A binder at this site has to cover a surface made mostly of loops, where prolines, methionines and aromatic rings lie among charged groups and exposed backbone. The chemical problem is to bury the oily parts without leaving the polar ones short of partners. The target is a DUF1735 domain-containing protein from Chitinophagaceae, and the starting design is a 66-residue minibinder with three helices.

Target sequence: MKFNKILSVVAAALVMCSCEKSEIDPALDLRPEVPVMITNATEFRPDPTVTTSLSGDNKITITLAIPEGSGRKIAEITRIAASTSYTKIQSGGSTGFYSATPIPVNGTSFTYNTSISEYFSKFPVSASNPAAKANTELALRLYFLVKLDDGTELVSMPVRVLVLA

Starting binder: NEEFERFYRYVQRYYDQMRSEEAKRLAEEWLRELRERVAGMRDLSSKQLSRYMYKNFLQFLHQLRQ

Predicted complex (target, then binder):
């Protein structure tokens, strides 16, 4: 259930407290990393969740954005990993990724389109990656390596894919 | 986990400002799930883990705005 009224109050408080972030958590840099948001997420567990359906077209759509006020743009999506941890997306090379071909963006937002069929063609069904099932998330989450126009590389939040009936 | 407990205190004051019991319940569930999630993360440094939790919080709040 979405609560737009509540979010407005909380969002304002968070904006006002961004200066206080360094006071509360000394492990954070004074210049925090530009956040990559999953703006079409519909659920949160605790990673951002996008939905697809078995009865529909099986499309998986993921929209990534950085704040327009950051002064930066996404130059490209360098690679995408399907994994249970950050290890793969942080690794080198080009083998074993969901996508290793850079995708040019040159903007603050990007929409990635894939599908249940593409997911299993790249990572076949197995005991650790079971077939898609209604009301069940895919076993592997999608991680995006995002390269900004200044050359900075950021790793997205893991994207959870929930399969609906 | 010491990093999670510091993060929890950071979030606590905003958490108390929520006007709806449903929003508070969602935030409580989210924090419980986050604690479990980060407890299983062995592939991040303490600094990376703190950044993950902060970004997770921003994402959570964005979704509440929906």

All the structures and binding outcomes here are computed, and none is measured. Each step makes one or two replacements in the binder and is judged against the parent sequence, the best design up to that point.

## Step 1: Ser50

Serine 50 to alanine is likely a large improvement, and it is carried forward. In the binder's third helix, the serine grazes target Ala27, while the alanine grazes target Leu30. The binder shifts, bringing its Leu26 against target Phe44 and its Met41 against target Tyr86, though some other contacts are lost. Alanine favors helices and suits a leucine neighbor, but such light contact hardly explains so large a gain.

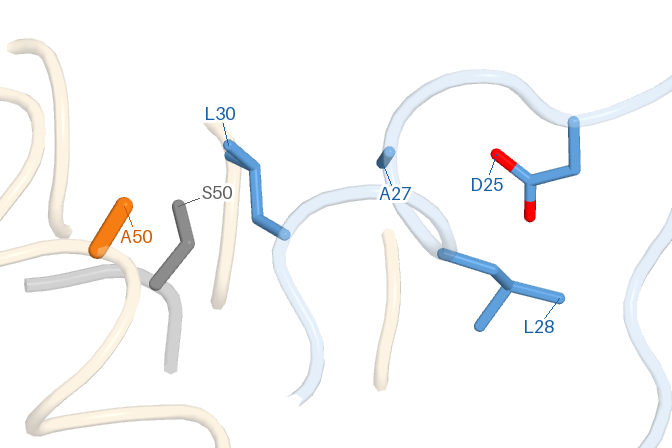
Serine 50 to alanine near target Ala27 and Leu30, with the old side chain gray, the new one orange and target residues blue. Only one of the repeated predictions is pictured each time, with dashes for its possible hydrogen bonds; some don't hold up in repeat predictions, and the text doesn't count them.

## Step 2: Ser20

Serine 20 to arginine seems, in the model, to hurt binding badly. This loop serine has no consistent contact with the target, yet the variant cannot be placed reliably. The contacts offer no explanation, and the parent stays.

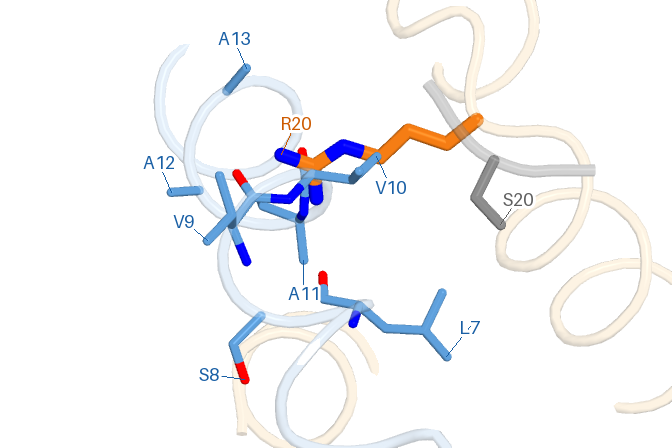
Serine 20 to arginine, laid onto the parent's pose, with target Leu7 through Ala13.

## Step 3: Leu58

With leucine 58 to tyrosine, predicted binding is severely impaired. The leucine in the third helix rests on target Pro32 and Met37, whereas the tyrosine variant finds no convincing binding position. A long, rigid ring may be too much for this nonpolar spot, so leucine remains.

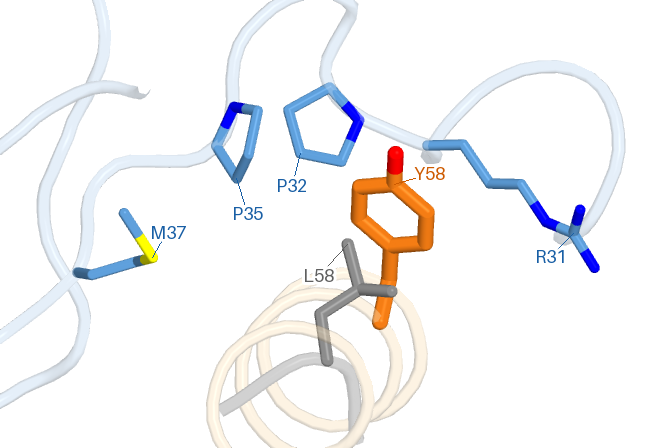
Leucine 58 to tyrosine beside target Pro32, Pro35 and Met37.

## Step 4: Asp43

Aspartate 43 to threonine is predicted to be far worse than the parent sequence. From a binder loop, the aspartate touches target Ser85 and Tyr86 and hydrogen bonds to the Tyr86 backbone. Threonine leaves no dependable complex, perhaps because a branched, neutral side chain cannot stand in for the carboxylate.

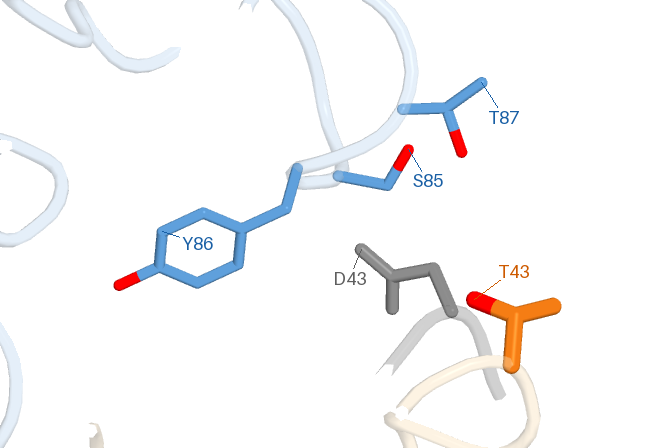
Aspartate 43 to threonine, laid onto the parent's pose, near target Ser85, Tyr86 and Thr87.

## Step 5: Tyr52 and Leu64

Tyrosine 52 to phenylalanine, together with leucine 64 to valine, is expected to weaken the complex greatly. In the third helix, Tyr52 hydrogen bonds to target Asp47 and lies against target Tyr86 and Pro158, while Leu64 meets target Phe44. The variant has no trustworthy placement. The missing hydroxyl, the shorter valine or both could be responsible.

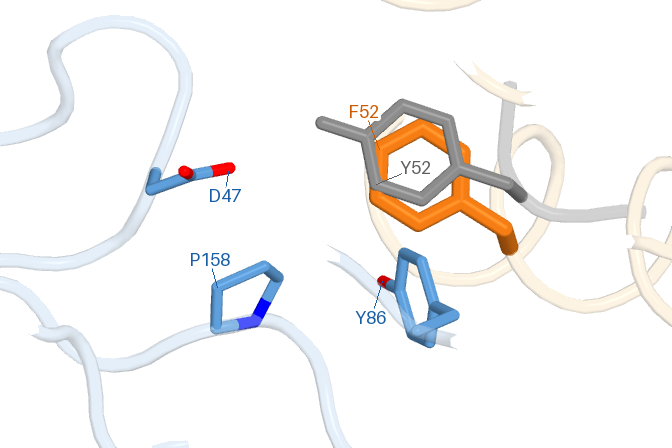
Tyrosine 52 to phenylalanine among target Asp47, Tyr86 and Pro158.

## Step 6: Arg51 and Lys55

Arginine 51 to aspartate with lysine 55 to methionine is likely an improvement, and both join the parent sequence. Position 51 trades a hydrogen bond to the backbone of target Leu30 for contact with target Pro32. Position 55 gives up its bond to the target's Val155 backbone and settles against target Pro35 and Met157, plausible company for an uncharged methionine. As the binder moves, its Glu33 gains a salt bridge to target Arg160. Neither replacement can take the credit alone.

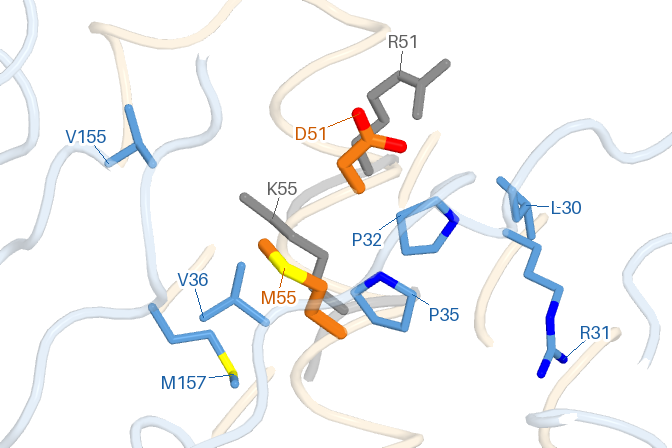
Arginine 51 to aspartate and lysine 55 to methionine near target Leu30, Pro32, Pro35 and Met157.

## Step 7: Arg37 and Asp43

Arginine 37 to isoleucine plus aspartate 43 to glutamate seems to help predicted binding, so both are kept. The arginine, in the second helix, forms a salt bridge with target Asp47 but also sits near the positive target Arg141. Isoleucine gives up both the attraction and the possible repulsion, and rests on target Pro46. Glu43 retains the carboxylate and the bond to the target's Tyr86 backbone, while losing bonds to target Ser85 and Thr87. The two contributions cannot be separated.

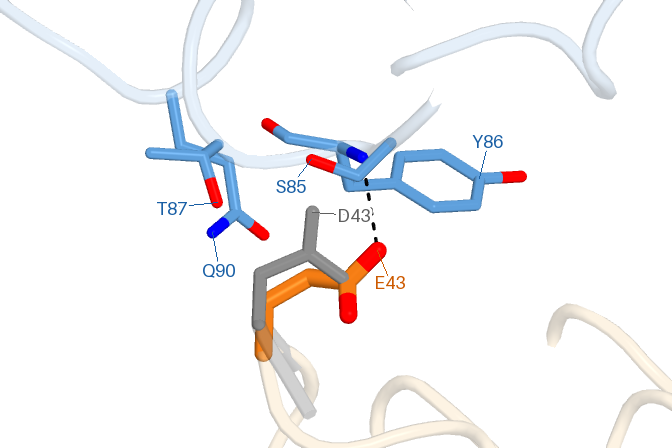
Aspartate 43 to glutamate beside target Ser85, Tyr86, Thr87 and Gln90.

## Step 8: Asp51 and Gln63

With aspartate 51 to arginine and glutamine 63 to leucine, modelled binding is essentially unchanged, and the parent stays. The restored arginine only brushes target Leu30. Near the end of the third helix, leucine loses the glutamine's bonds to the backbone of target Thr42 and Glu43 but still covers target Ala41 and Phe44. Unless the effects cancel, neither Asp51 nor those bonds appear essential.

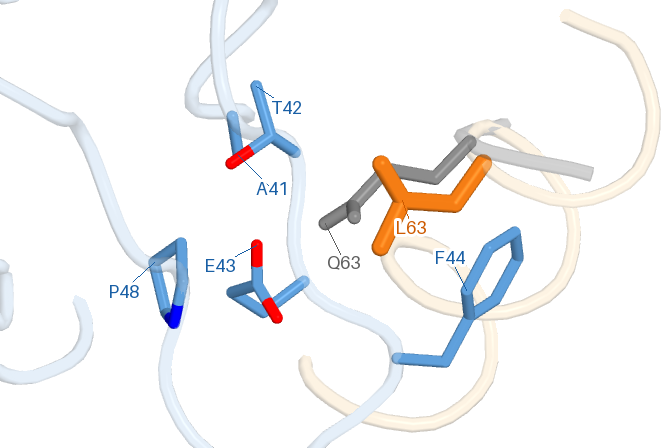
Glutamine 63 to leucine near target Ala41, Thr42, Glu43 and Phe44.

## Step 9: Tyr10 and Ala50

Tyrosine 10 to leucine combined with alanine 50 to tyrosine is predicted to be worse than the parent. In the first helix, position 10 leaves target Leu28 for target Leu14 and Ile24. Tyr50 loses the alanine's contact with target Leu30 and only skims target Arg31. The bulky ring may push the binder out of position, although either replacement could be the cause.

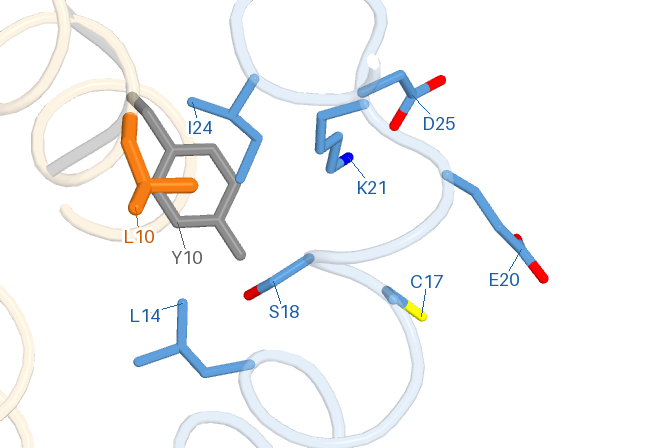
Tyrosine 10 to leucine near target Leu14 and Ile24.

## Step 10: Glu33 and Phe57

Glutamate 33 to phenylalanine with phenylalanine 57 to tyrosine is expected to weaken the complex. The new ring in the second helix lies on target Arg45 and Pro46, but cannot reproduce the glutamate's salt bridges to target Arg45 and Arg160. That loss is a plausible cause. Position 57 makes no lasting target contact in either form, though it could affect the binder's fold.

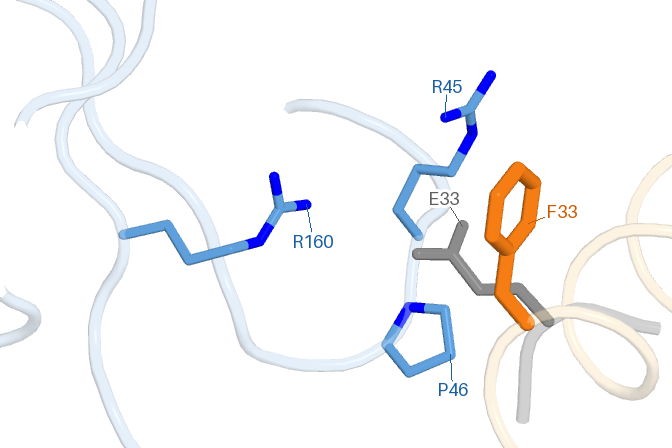
Glutamate 33 to phenylalanine beside target Arg45, Pro46 and Arg160.

## Step 11: Tyr10 and Gln63

Tyrosine 10 to histidine alongside glutamine 63 to histidine is likely a setback. His10 leaves target Leu28 and only just reaches target Glu23 and Ile24. His63 still touches target Phe44 and bonds to the target's Thr42 backbone. Given the tolerance for leucine at 63, suspicion falls on losing Tyr10, but this pair cannot prove it.

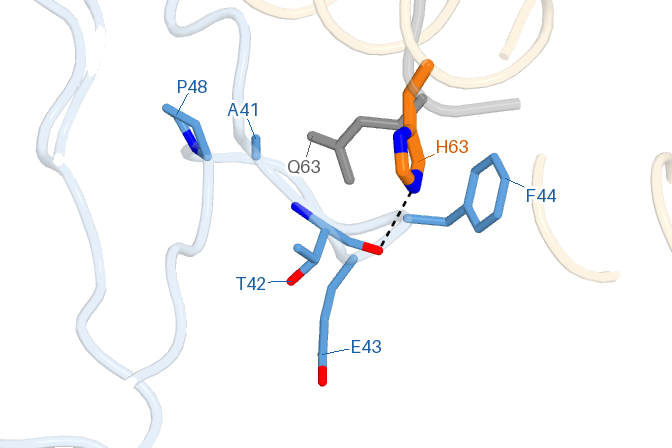
Glutamine 63 to histidine near target Thr42, Glu43 and Phe44.

## Step 12: Glu43 and Gln59

Glutamate 43 to aspartate with glutamine 59 to serine seems to hurt computed binding. Asp43 recovers its hydrogen bonds to target Ser85 and Thr87. Ser59, in the third helix, still bonds to the backbone of target Ile38 but loses the glutamine's packing against target Met37, Ile38, Pro48 and Met157. The short serine may leave a gap, though reversing the earlier change at 43 could also matter.

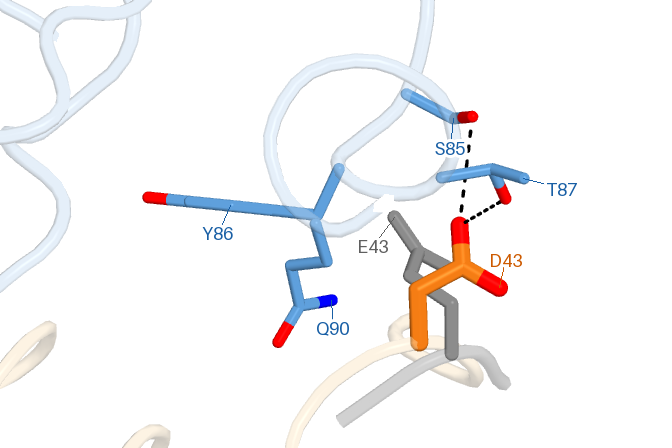
Glutamate 43 to aspartate beside target Ser85, Tyr86, Thr87 and Gln90.

## Step 13: Tyr52 and Met55

With tyrosine 52 to phenylalanine and methionine 55 to glutamine, predicted binding is impaired. Phe52 loses the hydrogen bond to target Asp47 and the contact with target Pro158. Gln55 gains a bond to the target's Val36 backbone, but puts a polar amide against target Pro35 and Met157. Both variants carrying Phe52 fare poorly, which points toward the hydroxyl without isolating it.

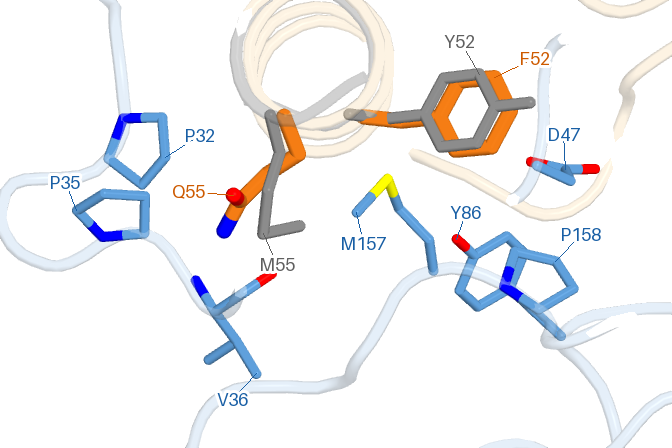
Tyrosine 52 to phenylalanine and methionine 55 to glutamine near target Pro35, Val36, Asp47, Tyr86 and Met157.

## Step 14: Gln63

Glutamine 63 to aspartate is predicted to be about equivalent to the parent sequence, which is retained. The aspartate keeps only the contact with target Phe44. This time the glutamine's backbone hydrogen bonds go in a lone replacement, stronger evidence that they add little.

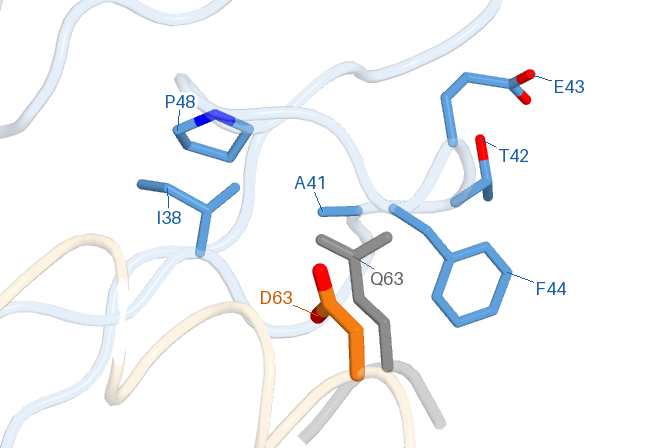
Glutamine 63 to aspartate near target Ala41, Thr42, Glu43 and Phe44.

## Step 15: Glu33 and Phe57

Glutamate 33 to aspartate with phenylalanine 57 to leucine is expected to weaken the complex. Asp33 keeps the negative charge and still touches target Pro46, but its salt bridges to target Arg45 and Arg160 are gone. Reach seems to matter as well as charge. Position 57 again stays off the target, and an indirect effect remains possible.

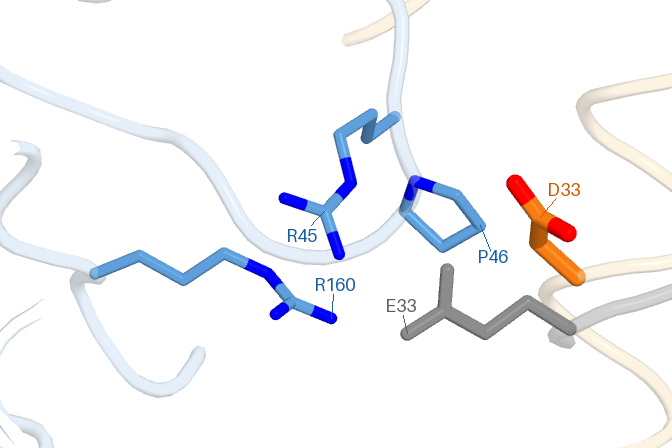
Glutamate 33 to aspartate beside target Arg45, Pro46 and Arg160.

## Step 16: Gln59

Glutamine 59 to glutamate is likely a setback. The glutamate keeps the same target neighbors and the bond to the target's Ile38 backbone, although the binder shifts and its His62 loses target Met37. With side-chain shape nearly constant, the probable cost is placing a charge among methionines and a proline.

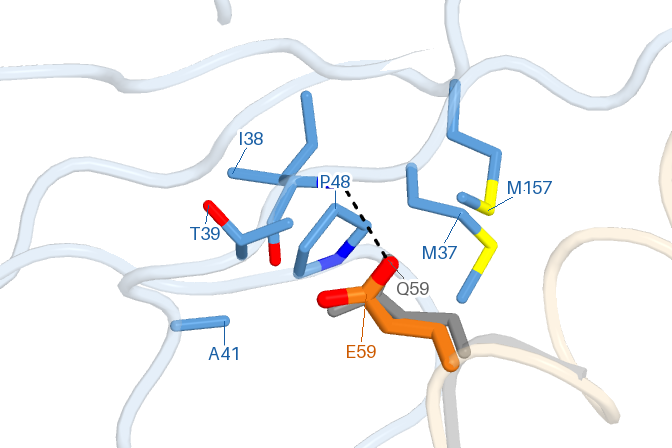
Glutamine 59 to glutamate among target Met37, Ile38, Pro48 and Met157.

## Step 17: Leu26

Leucine 26 to methionine seems to make little difference to modelled binding, so leucine stays. Both side chains reach from the second helix to target Phe44, suggesting that either supplies enough nonpolar surface.

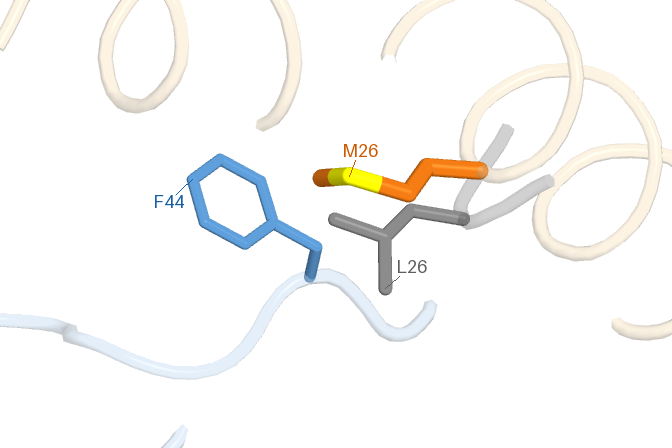
Leucine 26 to methionine beside target Phe44.

## Step 18: Arg6 and Leu44

With arginine 6 to glutamate and leucine 44 to methionine, predicted binding is about unchanged, and the parent stands. Position 6, in the first helix, goes from grazing target Asp25 and Pro26 to having no regular partner. In the loop, Met44 takes over the leucine's contact with target Tyr86. The binder shifts and loses its hydrogen bonds to target Gln90 at no evident net cost.

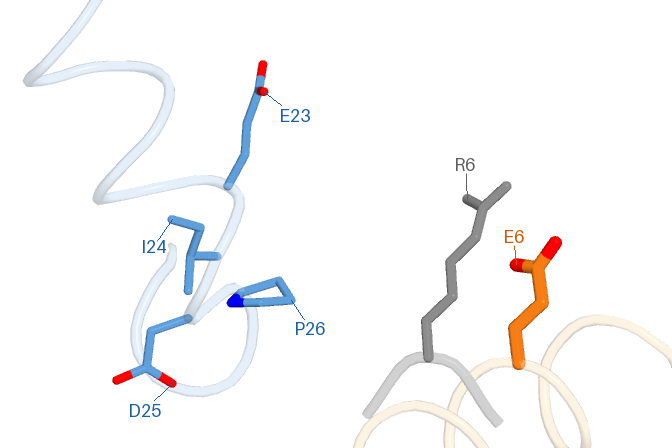
Arginine 6 to glutamate near target Asp25 and Pro26.

## What this target wants

The best design comes from step 7 and carries Ile37, Glu43, Ala50, Asp51 and Met55. It is predicted to bind far better than the starting design.

Final binder: NEEFERFYRYVQRYYDQMRSEEAKRLAEEWLRELREIVAGMRELSSKQLADYMYMNFLQFLHQLRQ

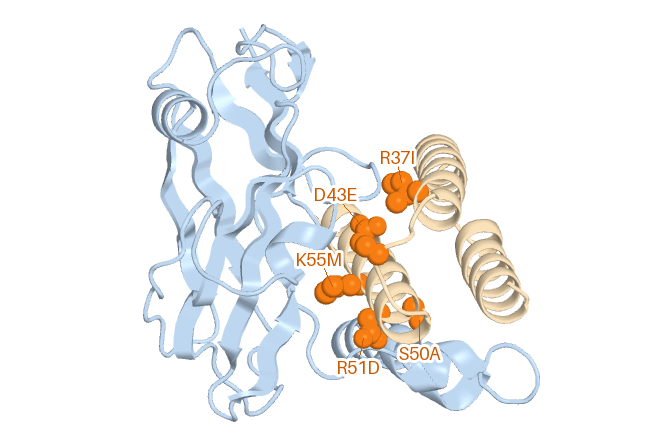
The final complex, with the target pale blue, the binder pale orange and the side chains that differ from the start as orange spheres.

The predictions favor a third helix that fits closely against the target's nonpolar residues: a small alanine at 50 by Leu30, methionine at 55 by Pro35 and Met157, and leucine at 58 by Met37. Binder position 59 does best with glutamine, which is long enough to pack and carries no charge. The binder's Ile37 and Tyr10 extend the coverage to target Pro46 and Leu28.

The favored polar groups are a carboxylate at 43 for the backbone of target Tyr86, a tyrosine hydroxyl at 52 for target Asp47, and a glutamate at 33 that reaches target Arg45 and Arg160. The evidence for positions 10, 33, 37, 52 and 55 comes only from paired replacements, so it is less certain. Binder position 63 appears permissive, and 26 and 44 seem to accept leucine or methionine.

The predictions argue most clearly against arginine at 20, threonine at 43, tyrosine at 58 and a negative charge at 59. With less certainty, they also discourage a bulky ring at 50 and shorter side chains at 33 and 59.